# Reworking a minibinder against an SMI1/KNR4 family protein

The target is an SMI1/KNR4 family protein from an unclassified *Ruegeria*.

Target sequence: MQIDKKTLAAWNADGITPATREEISQLRTRAGDALPDDYLNFVATYGFPSWPLDAASRFTHLHDLGHRQVTQEDDLGSLIQSGQMKYTEHELTEALPGLSPRLARAMPLAGTYDGHSLLVLELAPVAGRVWHWSDESLWIDFDTPTLSFVANSFSAFIEGLAPLTDHP

Starting binder sequence: GRRTRTLTITVNGEFRVHIDLDLDTGDITASLEFEPDLSEEIQAKVRAGFPAWLEDYKRKFRAFLRSRRR

The predicted pose of the binder on its target:
């Protein structure tokens, strides 16, 4: 898994705190056999870091409504520590059946930079896909699903992070 | 000094929202860009809802910046 050099330098300067044995055990209990190896290896190496704004933190997510396609840019904030997932886990578990018939199980993954959205890691049916979950639809299409696609794997998500656009 | 960050929401074939964020002050400006052939009826609907959406977006973002400023 390739990490942006500027991001890695920021993490090293802050001091990298890999996931503890207890945190890894919590993840294994939460996800079982569905826990993606690339996510697990990442947290075992880097822990649950925050992404610096002046480095590669940008991603795009897609709402595919059939009649309309909406893409949005957002910025990654921080991975959620395993012990903190409980604050969103119940809401996520209760919301999933209404959000997508094909997304049966997911776990909290990360918060976005501005705190308005959640990134979730799919555990079933296709373990490892990354989705964006918001409690808000666009004002122009109130049927817009609050769950939008980000990446096919955690590795693809991390490697797909881009620098913020420097627009004058 | 700190810089403006630009975010884009693209409604394919219809319009874009361009959002400019000042990460130091929390100031947010945004604009709509319509596809050239988008009907005036749809443009009017998009414009009608935009201010309320933008005010809610600003409120959430400023609250977030306050929570992270330490």
């Amino acid at each position: 898994m390739q990490i942006d050099k500027k991001t890695l330098a920021a993490w090293n300067a802050d001091g990298i705190t890999p996931a503890t044995r207890e945190e890894i055990s919590q993840l294994r209990t939460r996800a079982g056999d569905a826990l993606p190896d690339d996510y697990l290896n990442f947290v075992a190496t880097y822990g649950f870091p925050s992404w610096p704004l002046d480095a590669a933190s940008r991603f795009t997510h897609l709402h595919d409504l059939g009649h309309r396609q909406v893409t949005q840019e957002d910025d990654l904030g921080s991975l959620i520590q395993s012990g903190q997932m409980k604050y969103t886990e119940h809401e996520l578990t209760e919301a999933l059946p209404g959000l997508s018939p094909r997304l049966a199980r997911a776990m909290p993954l990360a918060g976005t930079y501005d705190g308005h959205s959640l990134l979730v890691l799919e555990l079933a049916p296709v373990a490892g896909r990354v989705w964006h979950w918001s409690d808000e639809s666009l004002w122009i299409d109130f049927d817009t699903p609050t769950l939008s696609f980000v990446a096919n794997s955690f590795s693809a998500f991390i490697e797909g992070l881009a620098p913020l656009t420097d627009h004058p | 000094g700190r810089r403006t960050r630009t975010l884009t929401i693209t409604v394919n074939g219809e319009f874009r929202v361009h959002i400019d964020l000042d990460l130091d002050t929390g100031d947010i400006t945004a604009s709509l860009e319509f596809e050239p052939d988008l009907s005036e009826e749809i443009q009017a609907k998009v414009r009608a809802g935009f201010p309320a959406w933008l005010e809610d977006y600003k409120r959430k973002f400023r609250a977030f910046l306050r929570s992270r400023r330490r």

The structures and binding effects described here are all computed, not measured, and would need experiments to confirm them.

## Strand 2 and the end of the helix

Modeling suggests that, upon E14K + L21Y + F64Y, the binder loses much of its affinity for the target. In the starting design, Glu14 on strand 2 forms a salt bridge with target Arg68, and Phe64, near the end of the helix, lies against target Tyr113, Asp114 and Gly115. Leu21 has no lasting contact. Lys14 cannot keep the salt bridge, which may contribute, but the model finds no reliable placement for the variant. The starting design remains the best design so far.

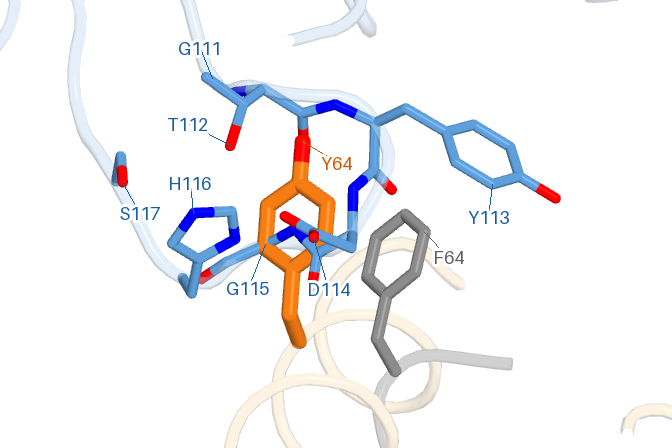
Close-up of F64Y laid onto the earlier design's pose, with the old side chain in gray, the new one in orange and target residues, including Tyr113, Asp114 and Gly115, in blue. These views use one predicted model apiece and draw its polar contacts as dashes; the description keeps to bonds found in a majority of the models.

The E14K + F64Y variant's grip on the target is predicted to be much looser than before. This is the previous variant without L21Y, so the Tyr at position 21 is not needed for the large loss. The two remaining replacements are still tied together, and with no trustworthy pose their shares cannot be separated. The starting design is kept.

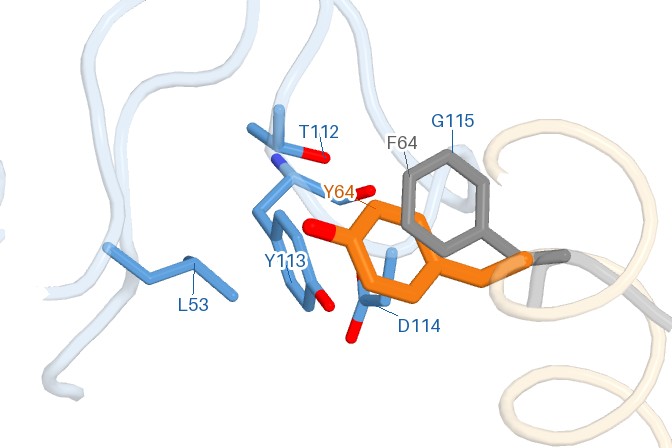
Close-up of F64Y laid onto the earlier design's pose, with target Leu53, Tyr113 and Asp114 among the residues drawn.

## Strand 1, the loop and the helix face

Here T8E + H18N + L23E is examined. Binding to the target is predicted to be strongly diminished by it. Thr8 on strand 1 pairs with target Glu73 through its backbone, Leu23 in the loop rests on target Tyr113, and His18 on strand 2 touches nothing consistently. Glu8 would bring a negative charge close to Glu73, a likely source of repulsion. The variant's own pose is unreliable, and the starting design stays in place.

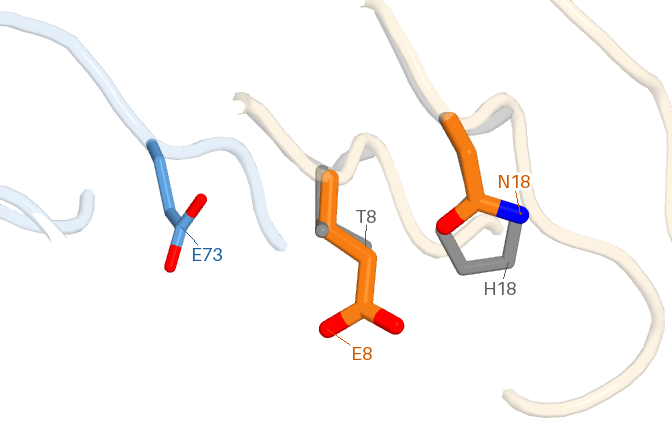
Close-up of T8E and H18N laid onto the earlier design's pose, with target Glu73.

For L32K + F50Y + F61L, the predicted effect on binding is strongly unfavorable. Leu32 on strand 3 and Phe50 on the helix both lie against target Trp139, while Phe61, further along the helix, covers target Tyr113 and Asp114. Leu61 stays nonpolar but gives up the aromatic ring, which may matter beside Tyr113. No dependable pose emerges to test this, and none of the three is carried forward.

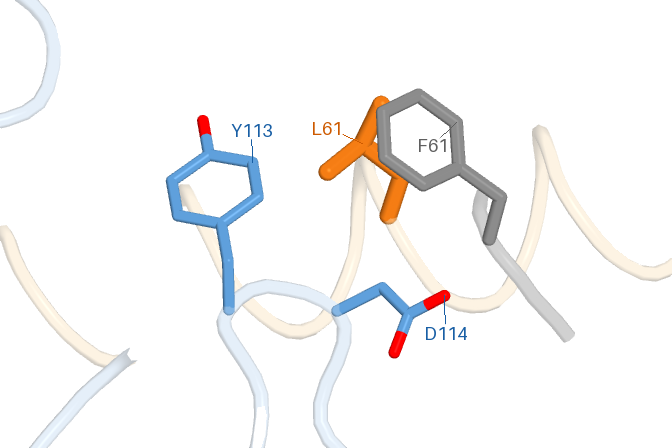
Close-up of F61L, with target Tyr113 and Asp114.

## Around the target's Val70 and Gln72

If T10Y + E14K is made, the binder is expected to bind the target better. Thr10 on strand 1 offers only a backbone pairing with target Thr71, whereas Tyr10 spreads over target His63, Val70 and Gln72. Its larger aromatic side chain probably covers more surface. Lys14 gives up the salt bridge with target Arg68 and finds no lasting partner. The whole pose also shifts: Leu7 moves from target Glu73 to Asp114, Ile9 reaches His116, Val11 reaches Glu136, and Thr8 loses its backbone bonds to Glu73. The replacements arrive together, so neither can claim the gain. Both are carried forward in the new best design so far.

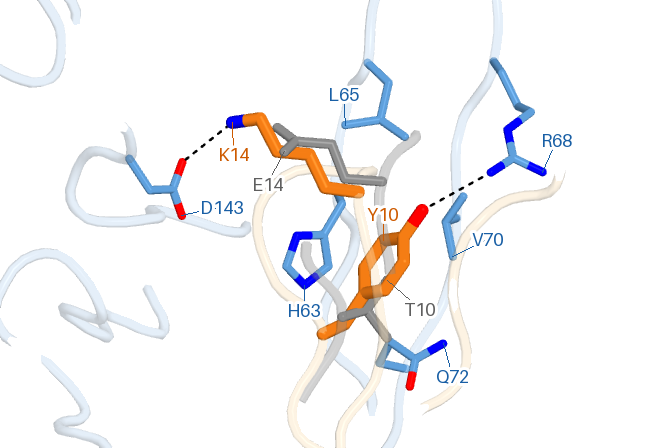
Close-up of T10Y and E14K, with the old binder laid onto the new pose and target His63, Val70 and Gln72 among the residues drawn.

The verdict on R16N + V17I is reduced binding, as predicted by the model. Arg16 on strand 2 only grazes target Val70 and Gln72; Asn16 hydrogen-bonds to Gln72. Position 17 has no lasting contact with either side chain. Elsewhere, Trp53 gains target Leu138 while Phe15 loses Ile140. These modest exchanges do not clearly explain the loss. The design with Tyr10 and Lys14 is retained.

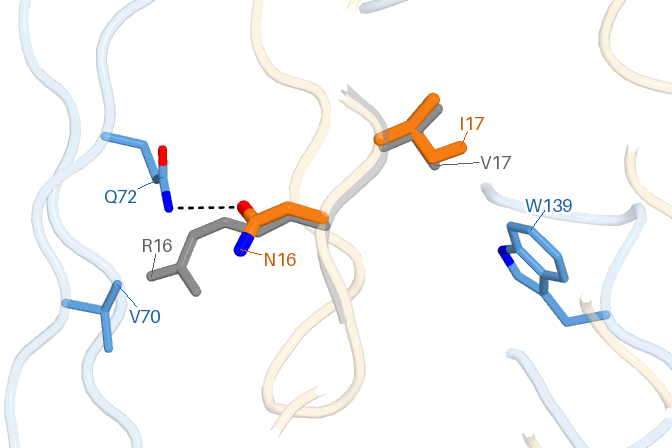
Close-up of R16N and V17I, with target Val70, Gln72 and Trp139.

Modeling suggests that, upon Y10R + F61M, the binder loses much of its affinity for the target. Tyr10 covers target His63, Val70 and Gln72, and Phe61 covers target Tyr113 and Asp114. Both replacements remove an aromatic ring from the interface, a plausible cause, though the model cannot place the variant reliably and the two effects are not separated. Tyr10 and Phe61 stay.

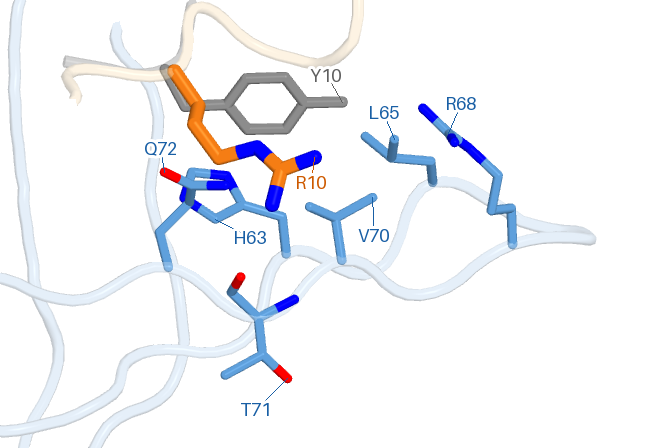
Close-up of Y10R laid onto the earlier design's pose, with target His63, Val70 and Gln72 among the residues drawn.

## Around the target's Tyr113 and Asp114

The R2H + L7M + F64G variant's grip on the target is predicted to be looser than before. Arg2, in the loop before strand 1, merely brushes target His167 and Pro168, and His2 loses even that. Leu7 touches target Tyr113 and Asp114, but Met7 keeps only Asp114. Phe64 covers Tyr113, Asp114 and Gly115; Gly64, with no side chain, leaves them uncovered, which probably hurts. A new contact from Asn12 to target Phe142 does not make up the difference. The previous best is kept.

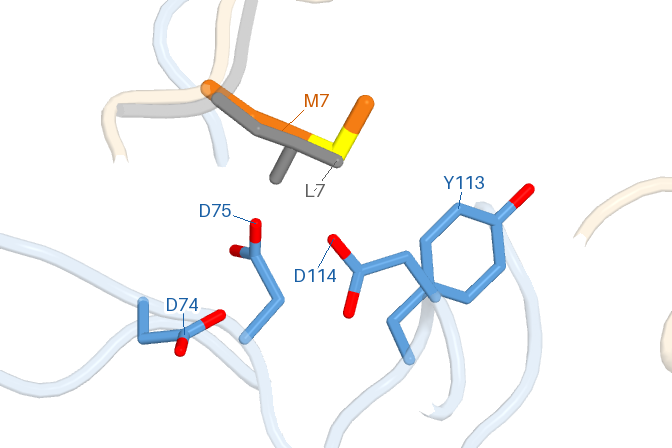
Close-up of L7M, with target Asp74, Asp75, Tyr113 and Asp114.

Here L21H + E35K + F64Y is examined. Binding to the target is predicted to be strongly diminished by it. Since the pose shift, Leu21 on strand 2 rests on target Tyr113, and Glu35, in the loop before the helix, forms a salt bridge with target Arg68. Lys35 would set a positive charge near another, a likely penalty. Phe64 is altered at the same time, and no convincing pose is available, so the blame stays shared. Nothing is carried forward.

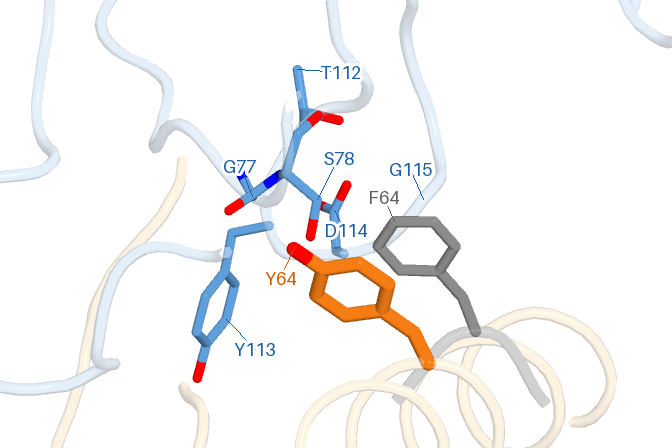
Close-up of F64Y, with target Ser78, Thr112, Tyr113, Asp114 and Gly115 among the residues drawn.

For R5I + L21F, the predicted effect on binding is strongly unfavorable. Arg5 on strand 1 forms a salt bridge with target Asp75 and also lies against Tyr113 and Leu164. Ile5 has no charge to offer Asp75, which probably costs binding. Phe21 would replace Leu21 beside Tyr113, but its own effect is hidden by the paired replacement and by the lack of a settled pose. Arg5 and Leu21 remain.

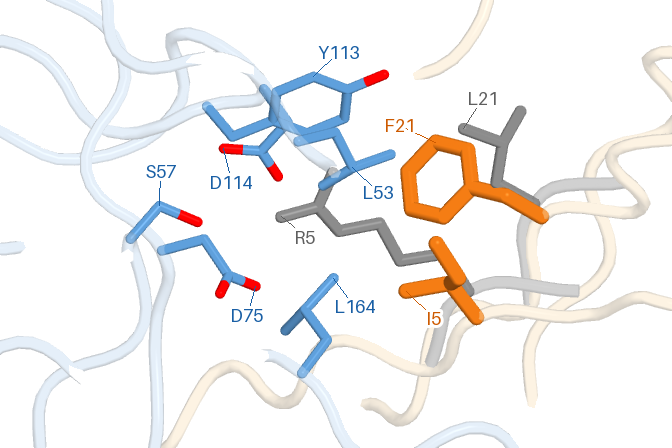
Close-up of R5I and L21F, with target Asp75, Tyr113 and Leu164 among the residues drawn.

If L23M + F61Q + R69Q is made, the binder is expected to bind the target much worse. Met23 finds target Leu53, where Leu23 only skims Tyr113. Gln61 keeps Asp114 but loses Tyr113, perhaps because it has no aromatic ring. Arg69, near the binder's end, gives up a marginal touch on target Gly15. Elsewhere, Arg5 and Leu7 gain target Asp74 but lose Leu164 and Asp114 respectively, and Asn12 hydrogen-bonds to target Thr146. The new contacts do not rescue the variant, and the best design so far is unchanged.

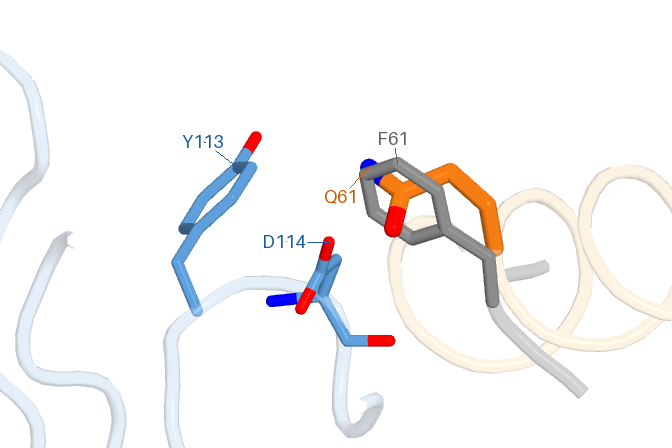
Close-up of F61Q, with target Tyr113 and Asp114.

The verdict on R5N + I9G + G49W is strongly reduced binding, again a prediction. Arg5 holds target Asp75, Ile9 on strand 1 rests on target His116, and Gly49 on the helix lies just within reach of target Trp139. Asn5 is polar but uncharged, so it cannot replace the salt bridge. Gly9 also removes a side chain, and Trp49 adds a very large one; the model settles on no pose that would rank these effects. All three are dropped.

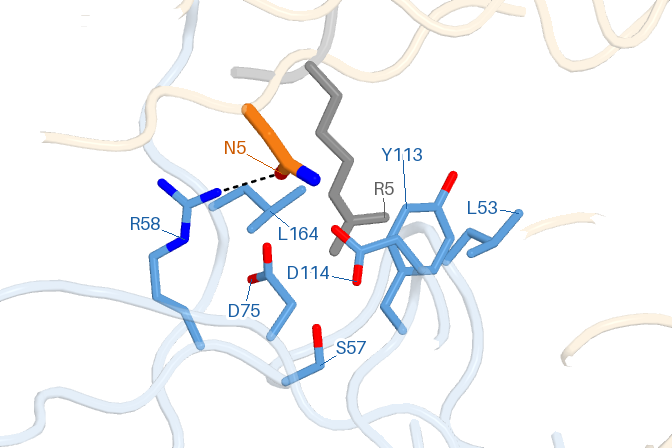
Close-up of R5N, with target Arg58, Asp75, Tyr113 and Leu164 among the residues drawn.

Modeling suggests that, upon R5H + F61E, the binder loses much of its affinity for the target. His5 is usually neutral near physiological pH, so it is a poor stand-in for Arg5 opposite target Asp75. Glu61 would replace the ring of Phe61 with a negative charge beside target Asp114. Either change could plausibly hurt, but they are made together and the resulting pose is uncertain. Arg5 and Phe61 are retained.

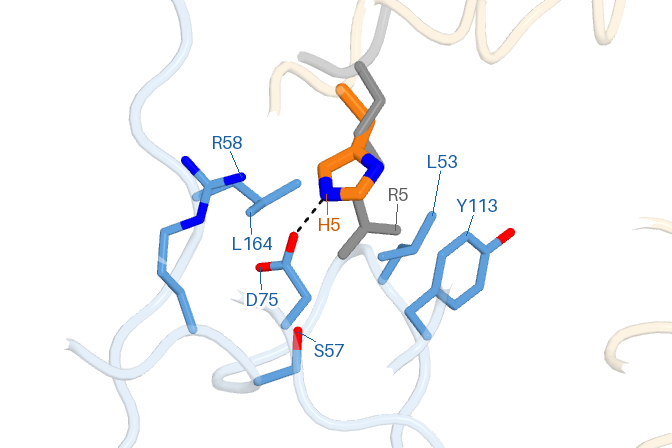
Close-up of R5H, with target Arg58, Asp75, Tyr113 and Leu164 among the residues drawn.

## Strand 2, the loop and the helix end

The R16N + L23I variant's grip on the target is predicted to be much looser than before. Asn16 again hydrogen-bonds to target Gln72, Ile23 contacts target Leu53, and Val17 gains target Trp139. Yet Phe64 loses Asp114 and Gly115, which may outweigh those local gains. Neither replacement is carried forward.

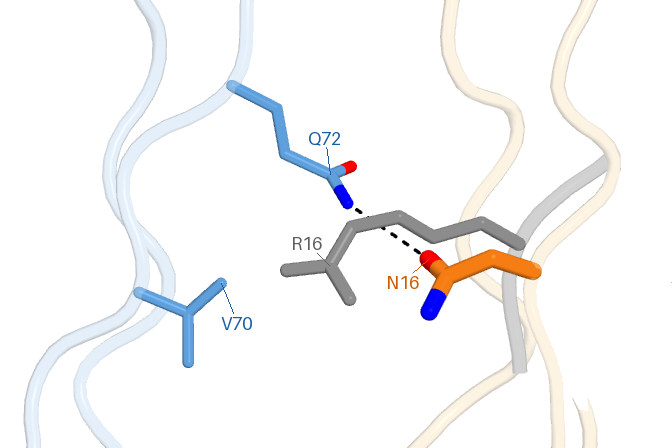
Close-up of R16N, with target Val70 and Gln72.

Here L7V + Y10D + R68Q is examined. Binding to the target is predicted to be strongly diminished by it. Leu7 covers target Tyr113 and Asp114, Tyr10 covers His63, Val70 and Gln72, and Arg68, at the helix end, hydrogen-bonds through its side chain to the backbone of target Trp51 while lying on Tyr113. Asp10 replaces a broad ring with a small charged group, a likely loss of coverage. The pose is unresolved, and the previous residues stay.

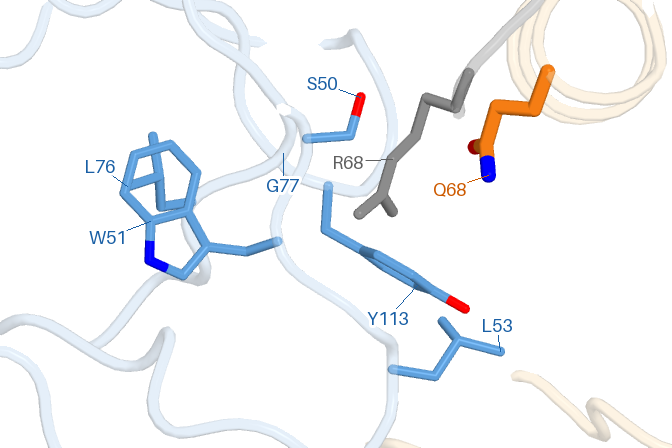
Close-up of R68Q laid onto the earlier design's pose, with target Trp51, Gly77 and Tyr113 among the residues drawn.

## From the strand 1 loop to the helix end

For N12V + L21Y + I42L, the predicted effect on binding is favorable. Asn12, in the loop after strand 1, hydrogen-bonds to target Thr144; Val12 instead lies against His63, Leu65 and Thr146. A nonpolar side chain probably suits Leu65 better. Tyr21 still contacts Tyr113, and Leu42 on the helix still contacts Phe142. Arg3 gains a salt bridge with target Asp54, Arg5 a side-chain hydrogen bond to the backbone of Ala55, and Val11 a contact with Asp143, while Trp53 loses His116. The three replacements are not separated, and all are carried forward with Tyr10 and Lys14.

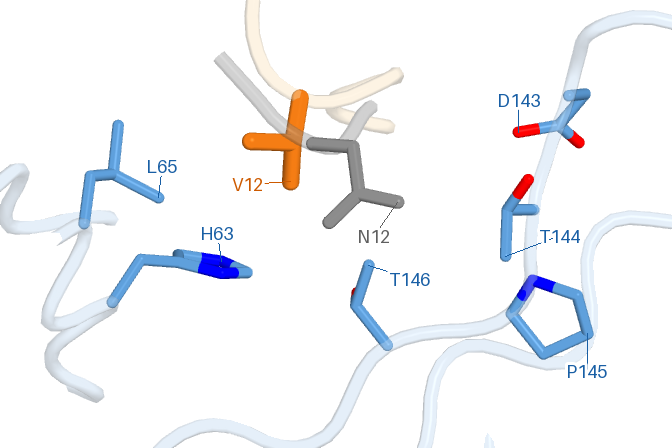
Close-up of N12V, with target His63, Leu65, Thr144 and Thr146 among the residues drawn.

If T4Q + F64Y + R68N is made, the binder is expected to bind the target worse. Position 4 on strand 1 has only slight contacts either way. Tyr64 keeps all of Phe64's contacts and adds hydrogen bonds to target Ser78 and the backbone of Thr112. Asn68, however, loses Arg68's side-chain bonds to the backbone of Trp51 and Tyr113, keeping only a bond from its own backbone to Ser50; its shorter side chain may be the weakness. Arg69 partly compensates by bonding to the backbone of Trp51 and Pro52 and touching Tyr113, while Leu23 loses Asp54. The earlier residues are kept.

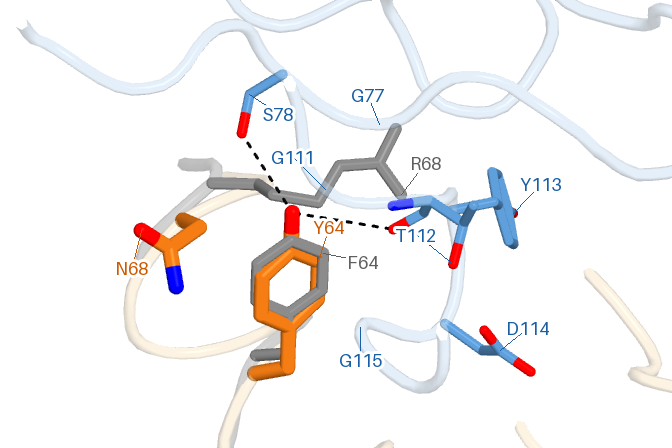
Close-up of F64Y and R68N, with target Gly77, Ser78, Thr112, Tyr113 and Asp114 among the residues drawn.

The verdict on L7W + T8S + K45I is strongly reduced binding, by the same kind of prediction. Leu7 touches target Asp75, Tyr113 and Asp114, whereas Thr8 and Lys45, on the helix, have only faint contacts. Trp7 is much bulkier and may not fit where Leu does. Without a dependable pose, this remains a guess, and all three replacements are set aside.

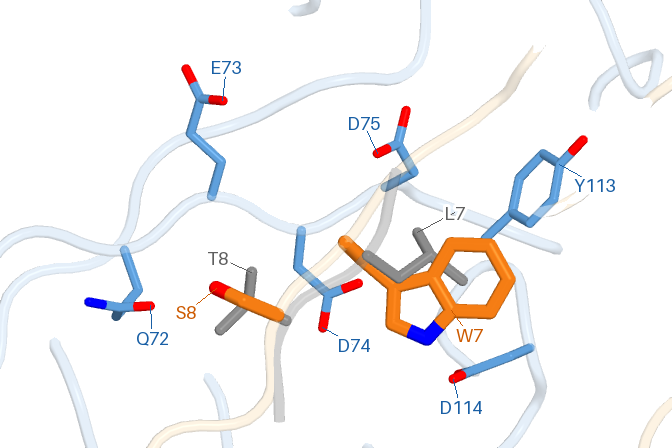
Close-up of L7W and T8S laid onto the earlier design's pose, with target Glu73, Asp75, Tyr113 and Asp114 among the residues drawn.

## The best design overall

The N12V + L21Y + I42L variant, which also carries T10Y + E14K, is the best overall, with predicted binding far better than the starting design's.

Best binder sequence: GRRTRTLTIYVVGKFRVHIDYDLDTGDITASLEFEPDLSEELQAKVRAGFPAWLEDYKRKFRAFLRSRRR

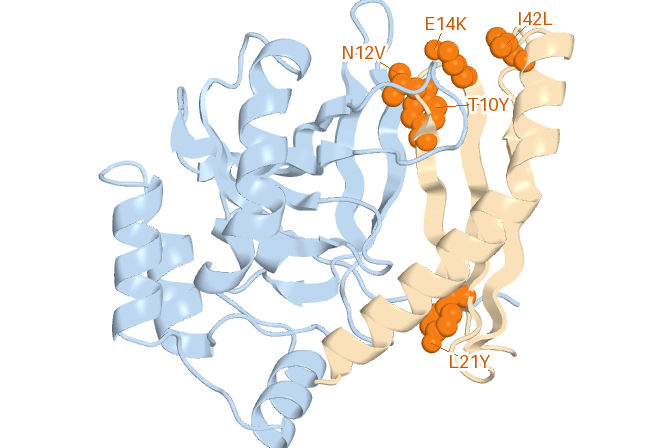
The whole complex, with the target in pale blue, the binder in pale orange and the side chains that differ from the start shown as orange spheres.

## What this target wants from a binder

The predictions favor a broad, mostly nonpolar and aromatic surface, fixed at its edges by positive charge. Around target Tyr113 and Asp114, they favor Phe at binder positions 61 and 64 and Leu at 7. Every replacement tried at these positions accompanies a loss, even the conservative F64Y, though always in company. Tyr21 belongs to an improved design, but it also appears in a failed one, so its value depends on context.

Arg5 faces target Asp75, and swaps to Ile, Asn or His all coincide with large losses. Arg68 reaches the target's backbone, and neither Gln nor Asn proves a successful substitute. Keeping a long, positively charged side chain at both positions is the safer choice.

On the target's His63, Leu65 and Val70 side, the predictions favor an aromatic Tyr10 and a nonpolar Val12; charged residues at position 10 fare badly. Lys14 is tolerated in the best design but also appears in failures alongside F64Y. Phe15, Val46, Phe50 and Trp53 cover target Trp139, and they are best kept nonpolar or aromatic.

The main things to avoid are negative charge near target Glu73 or Asp114, lost rings at positions 10 and 61, and trust in a single new contact. Asn16 gains a hydrogen bond in two variants, and both are predicted to bind worse.